Researcher: The target is a CBM-cenC domain-containing protein from Sphingobium fuliginis: MISLPLVQKGEAQSTESYGYDGHGRLISKTVDGPQNSSTSYIFDKADNRTQVSVTTGQSIILNRSFEFPQVSDFQYQPDASSAQGISFVSGSGVARNGGAWGFPTPWQGSQVAFLQATSSGAGYFDVPITGLTVGATYRVAFATAQRPNYAANAVTVSVAGQVLWNGIPASATQFTPYATNSFVANAATMTLRFSASPSSVDSASAIDAVSVQKL

The starting binder is a nanobody, numbered sequentially along its chain: QVQLVESGGGSVQAGGSLRLSCAASGQTSLIFAVGWFRQAPGKEREGVAALYIVFGKTYYADSVKGRFTVSLDNAKNTVYLQMNSLKPEDTALYYCAAILSGAQNPLRPEEYDYWGQGTQVTVSA

Predicted structure:
Amino acid sequence: MISLPLVQKGEAQSTESYGYDGHGRLISKTVDGPQNSSTSYIFDKADNRTQVSVTTGQSIILNRSFEFPQVSDFQYQPDASSAQGISFVSGSGVARNGGAWGFPTPWQGSQVAFLQATSSGAGYFDVPITGLTVGATYRVAFATAQRPNYAANAVTVSVAGQVLWNGIPASATQFTPYATNSFVANAATMTLRFSASPSSVDSASAIDAVSVQKL
Amino acid sequence: QVQLVESGGGSVQAGGSLRLSCAASGQTSLIFAVGWFRQAPGKEREGVAALYIVFGKTYYADSVKGRFTVSLDNAKNTVYLQMNSLKPEDTALYYCAAILSGAQNPLRPEEYDYWGQGTQVTVSA
Repeated sequence: MISLPLVQKGEAQSTESYGYDGHGRLISKTVDGPQNSSTSYIFDKADNRTQVSVTTGQSIILNRSFEFPQVSDFQYQPDASSAQGISFVSGSGVARNGGAWGFPTPWQGSQVAFLQATSSGAGYFDVPITGLTVGATYRVAFATAQRPNYAANAVTVSVAGQVLWNGIPASATQFTPYATNSFVANAATMTLRFSASPSSVDSASAIDAVSVQKL
Repeated sequence: QVQLVESGGGSVQAGGSLRLSCAASGQTSLIFAVGWFRQAPGKEREGVAALYIVFGKTYYADSVKGRFTVSLDNAKNTVYLQMNSLKPEDTALYYCAAILSGAQNPLRPEEYDYWGQGTQVTVSA
């Protein structure tokens, strides 16, 4: 009798994000995928790496910089399968840097999520958070920007219906980073929602670089 | 509650280097960003360098860009400021500071909630 080996499923792809100092040296690397990691580097005057620090953990959020699906300009409501589990509803989707939406340079990568409200309704998107420890405390971090030359739209960030952050992004010329109020996990998987506020005026905000931080 | 302690200050001749350390203790997992600030006698406190810890992104004042580097050692809960090519104009009391929430401008002292007591840097001609 021949035992077939277990075939590891084709899991969601990993994305890598890179941080650089003012000299162009790589000081951080973040891997967003089934196994999240964050690597930090310290340099001496001769550009030698004198220290490397690595933090690893289970993936909590996939596609946190919205690089999937890769779009030629923008796409409303990409399918959750193409967005690695992120569910976009109504006036929400993904937009690339330099496209028709005109958002500032992304915090990470080449694409952002957008939230739009019009008289037809307000968009939202749901991000699965997995690998949570029940009873542990977490916090969400993200970056956000206004759409230039349009009305600003207030963003609400919630987990399982609990509002953790609400505000208008501070700038239309750059992404501004925020941390939310904390939440206590009541399940190993929970839903993180980003919502536009209702508005009859065409208004939009962008989201990038979502992460969940265990406290 | 977050506590910050600076060290590494001292005297150096122009052109020299110093590395400042900011050791964090307490609820350090809540730190969102760390900033380095300085205040010379008779001047307002000004932002020098900052690091959004969650994102690994750094910012520098124009006056120090290319000379100063901020970095993080997660294992030691310590943020460093490497100061190279020091000038007499860099003479000041240097502070590290932390915020637990977002900041619109990480080089603005008004954004920061927690402060160390400062370490003196003196650069002689």

Where does it sit?

Modeller: Across several strands and their neighbouring loops. CDR1 meets target R139, Q213, L215 and P177 to A179, CDR2 covers a patch around target W107 and P177, and CDR3 reaches target R139 and A170. All structures and binding changes here are computational predictions, not observations.

Researcher: Each step is compared with the baseline, the best design so far. What does S to Y at position 101, in CDR3, do?

Modeller: It is predicted to strengthen binding and joins the baseline. Serine only grazes target A179, whereas Y101 forms a backbone-to-backbone hydrogen bond with it. The ring may help position the main chain.

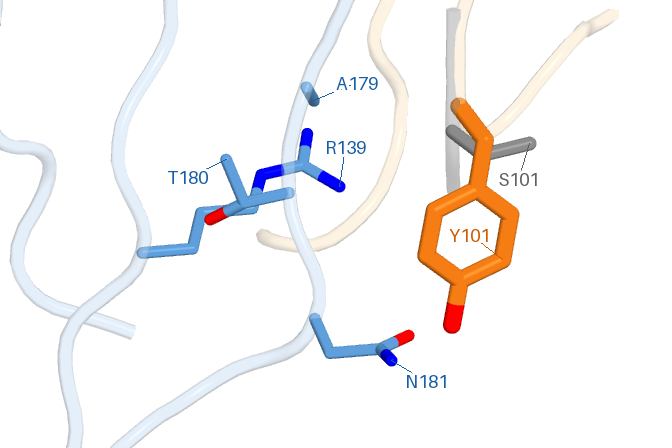
S to Y at position 101, with the old side chain gray, the new orange, and target R139, A179, T180 and N181 blue. Here and below, any dashes link polar atoms that lie close in one sampled model; the text follows the consensus of the predictions, so the two can differ.

Researcher: And S to V at position 29 with L to M at position 30, in CDR1?

Modeller: The pair ranks lower and is dropped. The pose shifts, and V29 loses serine's backbone hydrogen bond to target Q213. M30 keeps leucine's backbone bond to target R139, and both positions still rest against target L215.

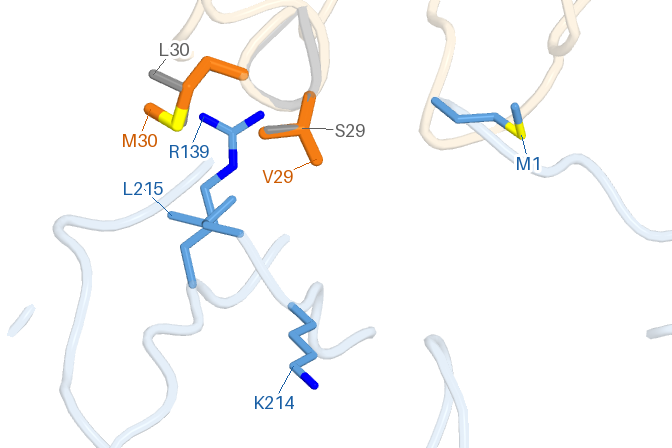
S to V at position 29 and L to M at position 30 near target M1, R139, K214 and L215, with the old binder overlaid on the new pose.

Researcher: What about Y to R at position 52, in CDR2?

Modeller: It is predicted to be strongly deleterious. Tyrosine lies against target W107 and P177, while the arginine variant cannot be placed reliably. Those rings probably suit an aromatic partner better than a flexible, charged one.

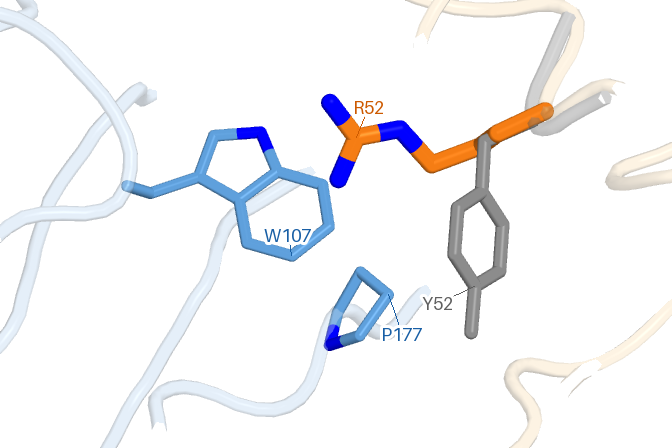
Y to R at position 52, overlaid on the earlier pose beside target W107 and P177.

Researcher: G to E at position 56, in the same loop?

Modeller: That is predicted to be neutral, and glycine stays. The pose shifts, but neither residue makes a lasting target contact.

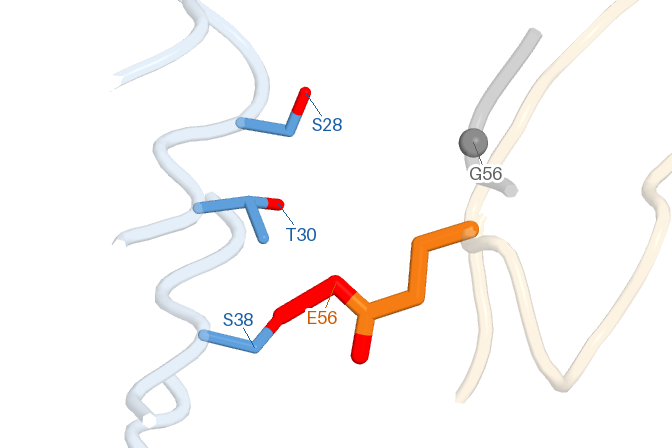
G to E at position 56, with target S28, T30 and S38.

Researcher: How does S to V at position 29 fare alone?

Modeller: It ranks far lower. Again the pose shifts and the bond to target Q213 goes, while contact with target L215 remains. Branched valine may fit this loop poorly. M30 apparently softens the penalty in the earlier pair, though the contacts don't show how.

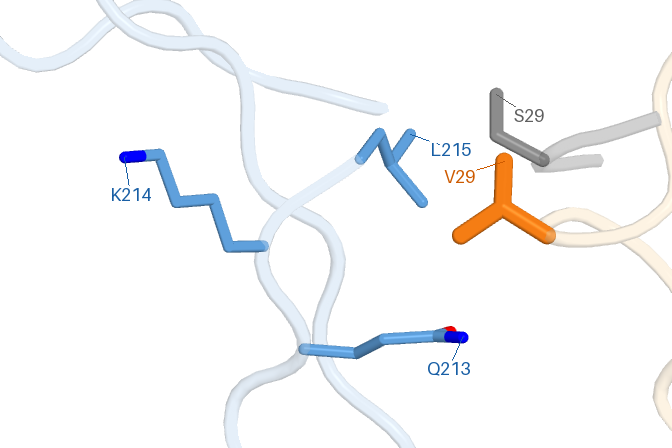
S to V at position 29, with target Q213, K214 and L215.

Researcher: G to S at position 102, in CDR3?

Modeller: This substitution is predicted to stabilize the complex and is carried forward with Y101. Glycine only brushes target P177 and Y178. Serine, with its small hydroxyl side chain, hydrogen-bonds to the P177 backbone and nestles against Y178. Binder Q104 also gains contact with target T176.

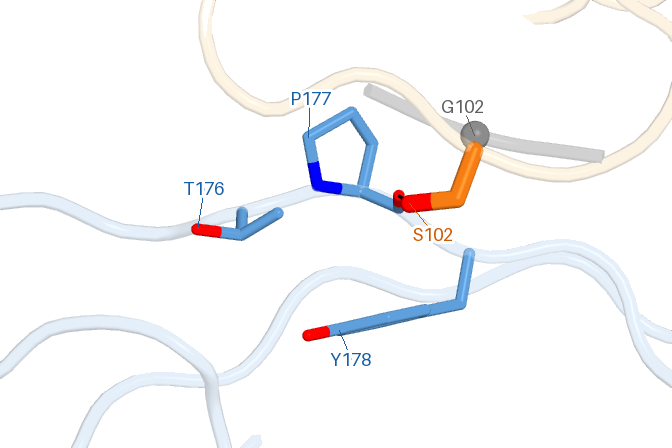
G to S at position 102, with target T176, P177 and Y178.

Researcher: F to H at position 32, in CDR1, with F to L at position 55, in CDR2?

Modeller: Together they are predicted to weaken binding greatly, leaving no dependable pose. F32 covers target P177 to A179, and F55 meets target W107, A141, F142, P177 and A209. Polar histidine and smaller leucine may cover these surfaces less well, but their effects aren't separated.

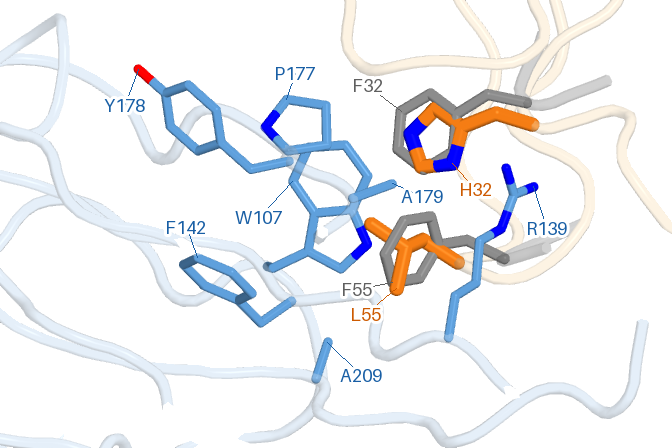
F to H at position 32 and F to L at position 55, with target W107, F142, P177 to A179 and A209.

Researcher: K to H at position 57 with Y to E at position 59, both in CDR2?

Modeller: They rank far lower. H57 still touches target W107 but lacks lysine's hydrogen bond to its backbone, perhaps for want of reach. E59 loses tyrosine's faint contact there. Binder Y101 also loses its packing against target A179, and binder S102 its bond to target P177.

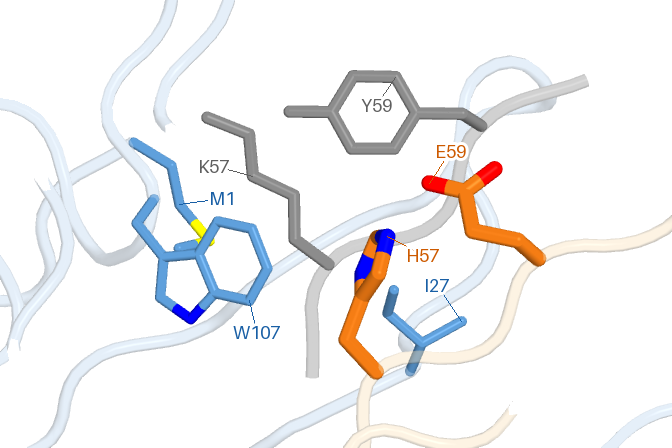
K to H at position 57 and Y to E at position 59, with target M1, I27 and W107.

Researcher: What of G to P at position 56?

Modeller: It is predicted to impair binding. A glancing contact with target M1 gives way to equally faint ones with target S28 and T30, and binder Q104 leaves target T176. Proline may restrict the loop unfavorably.

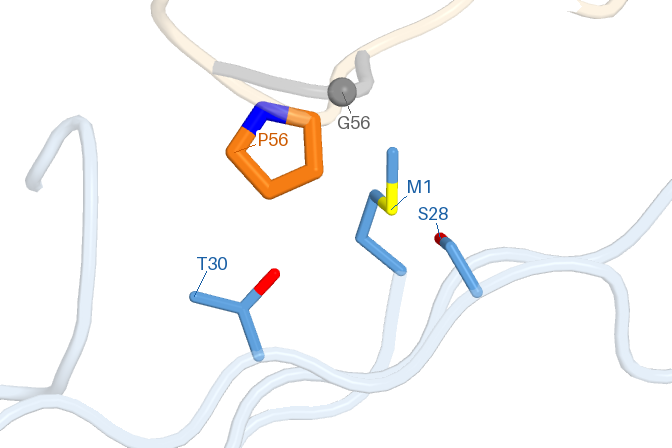
G to P at position 56, with target M1, S28 and T30.

Researcher: S to F at position 29?

Modeller: That is predicted to destabilize the complex severely. Both residues lean on target L215, but binder Y101 loses its packing against target A179. Taken with valine, this suggests larger hydrophobic residues fit poorly here.

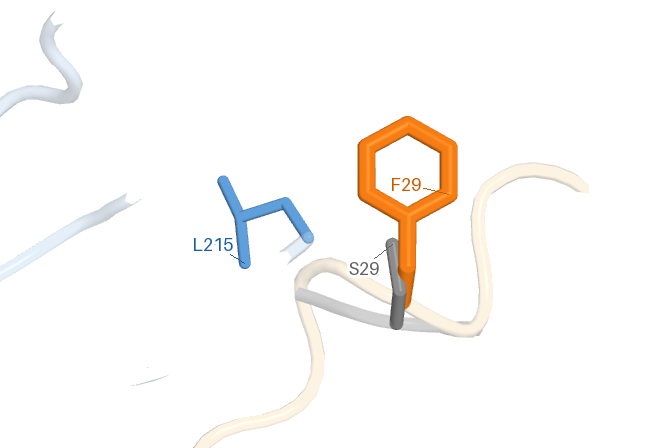
S to F at position 29, beside target L215.

Researcher: In CDR3, L to K at position 100 with Y to L at position 101?

Modeller: This step ranks far lower, with no trustworthy pose. In the baseline, L100's backbone bonds to target R139, and Y101 both bonds to and lies against target A179. Lysine might repel the arginine, or leucine might replace the ring poorly.

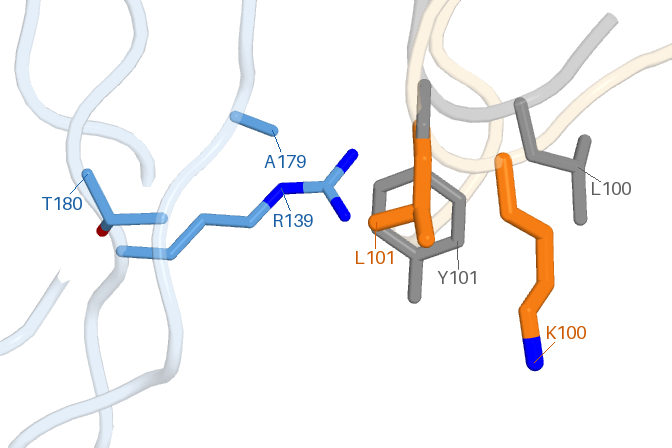
L to K at position 100 and Y to L at position 101, with target R139, A179 and T180.

Researcher: F to L at position 32?

Modeller: It is predicted to be highly deleterious. Phenylalanine spans target P177, Y178 and A179, whereas leucine leaves the binder's placement uncertain. Hydrophobicity alone seems insufficient without the broad ring.

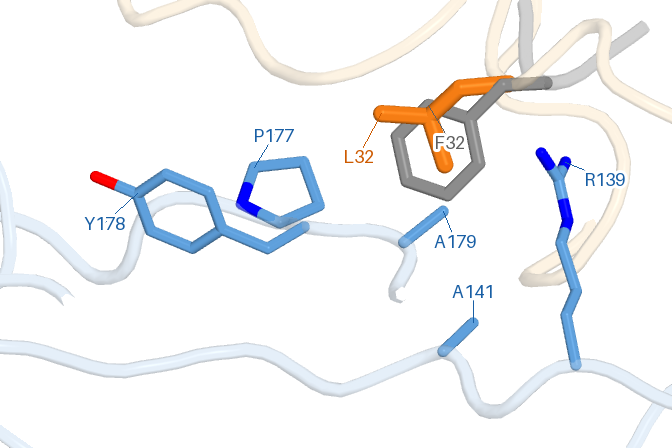
F to L at position 32, with target R139, A141 and P177 to A179.

Researcher: L to V at position 100?

Modeller: Valine is predicted to weaken binding. The backbone bond to target R139 survives, but binder Y101 no longer packs against target A179. Branching near the backbone may disturb that neighbour.

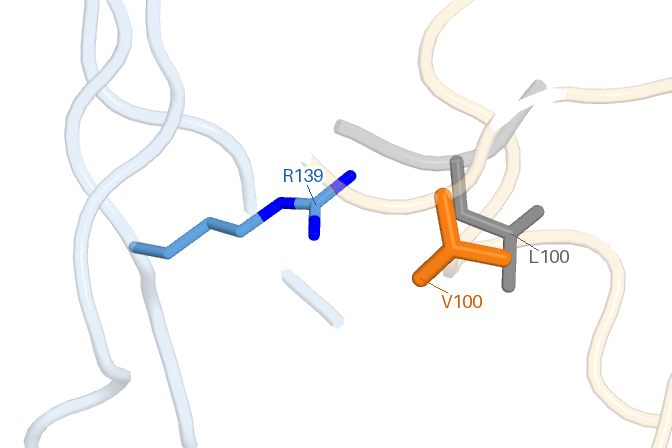
L to V at position 100, beside target R139.

Researcher: And Y to G at position 101?

Modeller: It ranks lower. Both the packing and the backbone bond with target A179 disappear. Glycine has the atoms for that bond, so tyrosine probably helps hold them in place.

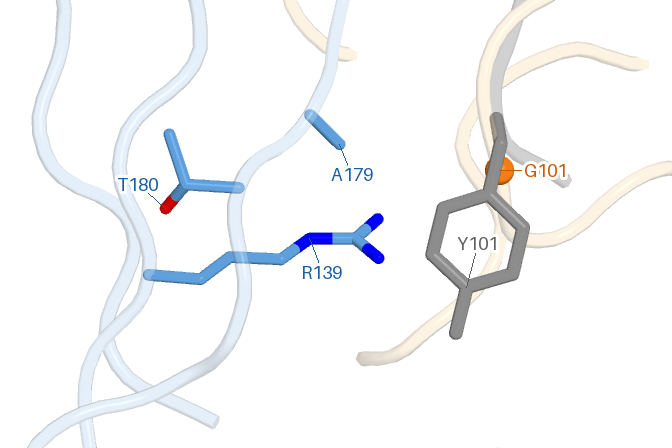
Y to G at position 101, with target R139, A179 and T180.

Researcher: In CDR2, K to Y at position 57 with T to I at position 58?

Modeller: The pair is predicted to impair binding sharply, and no reliable pose emerges. K57 lies along target W107 and bonds to its backbone, while T58 merely skims target I27. Losing lysine is a plausible cause, but isn't isolated.

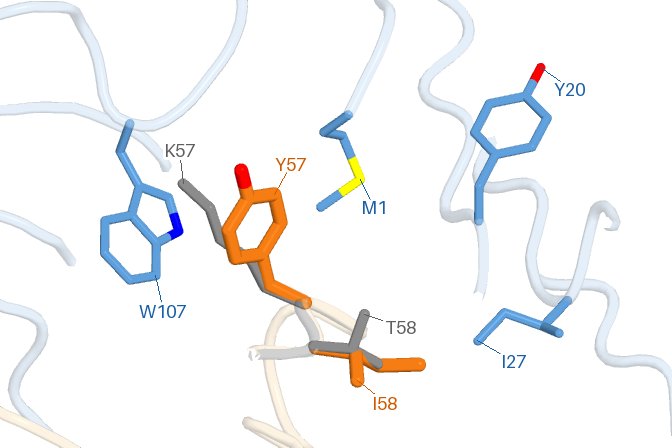
K to Y at position 57 and T to I at position 58, overlaid on the earlier pose with target M1, Y20, I27 and W107.

Researcher: Y to I at position 101 with S to P at position 102?

Modeller: These rank far lower. I101 loses hold of target A179. P102 rests on target P177 to A179 but cannot donate serine's hydrogen bond. As the pose shifts, binder F32 trades target P177 and Y178 for A141, and binder S29 leaves target L215.

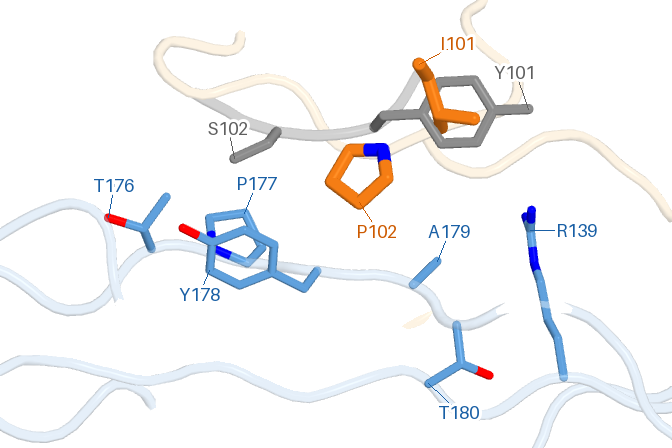
Y to I at position 101 and S to P at position 102, with target R139 and T176 to T180.

Researcher: S to F at position 29 with S to Y at position 102?

Modeller: They are predicted to destabilize the complex greatly, and the pose is unresolved. The serines sit against target L215 and target P177 and Y178 respectively, where rings may be too bulky. F29 alone already ranks far lower, so Y102's share is unclear.

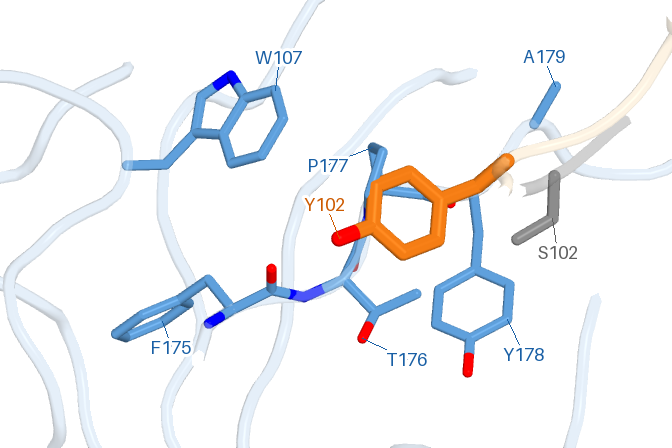
S to Y at position 102, overlaid on the earlier pose with target W107 and F175 to A179.

Researcher: F to Y at position 55, in CDR2, with I to V at position 99, in CDR3?

Modeller: This step is predicted to improve binding greatly, and both substitutions are kept. Y55 retains phenylalanine's packing against target W107, P177 and A209, and while no longer packing against A141 or F142, it hydrogen-bonds to the target backbone at F142 and A209. Neither residue at position 99 has a steady target contact. The added hydroxyl is the likelier explanation, though no variant separates the two.

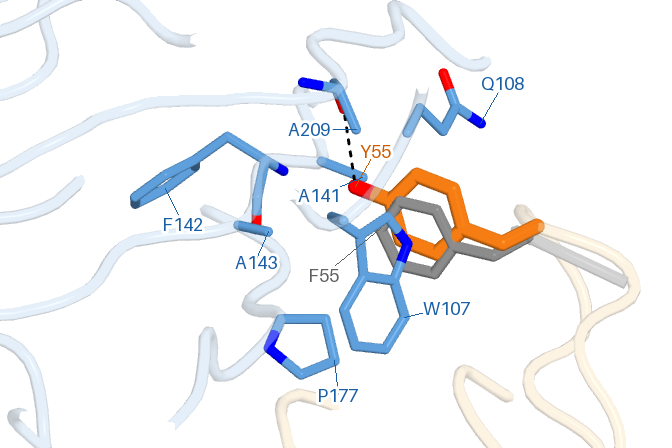
F to Y at position 55, with target W107, Q108, A141 to A143, P177 and A209.

Researcher: Which design ranks highest overall?

Modeller: The one carrying Y55, V99, Y101 and S102, which ranks far higher than the start: QVQLVESGGGSVQAGGSLRLSCAASGQTSLIFAVGWFRQAPGKEREGVAALYIVYGKTYYADSVKGRFTVSLDNAKNTVYLQMNSLKPEDTALYYCAAVLYSAQNPLRPEEYDYWGQGTQVTVSA

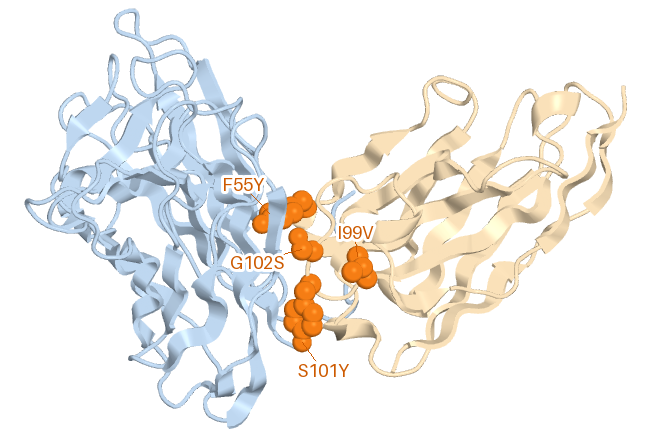
The final complex, with the target pale blue, the binder pale orange and side chains that differ from the start as orange spheres.

Researcher: So what does this target want from a binder?

Modeller: The predictions favor aromatic rings at binder positions 32, 52 and 55, covering target W107 and P177 to A179. They also favor hydrogen bonds to the target's backbone, from tyrosine at binder position 55, long lysine at 57, small serine at 102 and the main chain of tyrosine at 101. Binder S29 is best left small and polar beside target Q213 and L215, while binder L30 and L100 offer their backbones to target R139.

They disfavor larger hydrophobic residues at binder position 29, leucine at 32, arginine at 52, proline at 56, valine at 100 and removing the ring at 101. Overall, they favor keeping the aromatic cover while adding hydrogen bonds to the target's exposed backbone.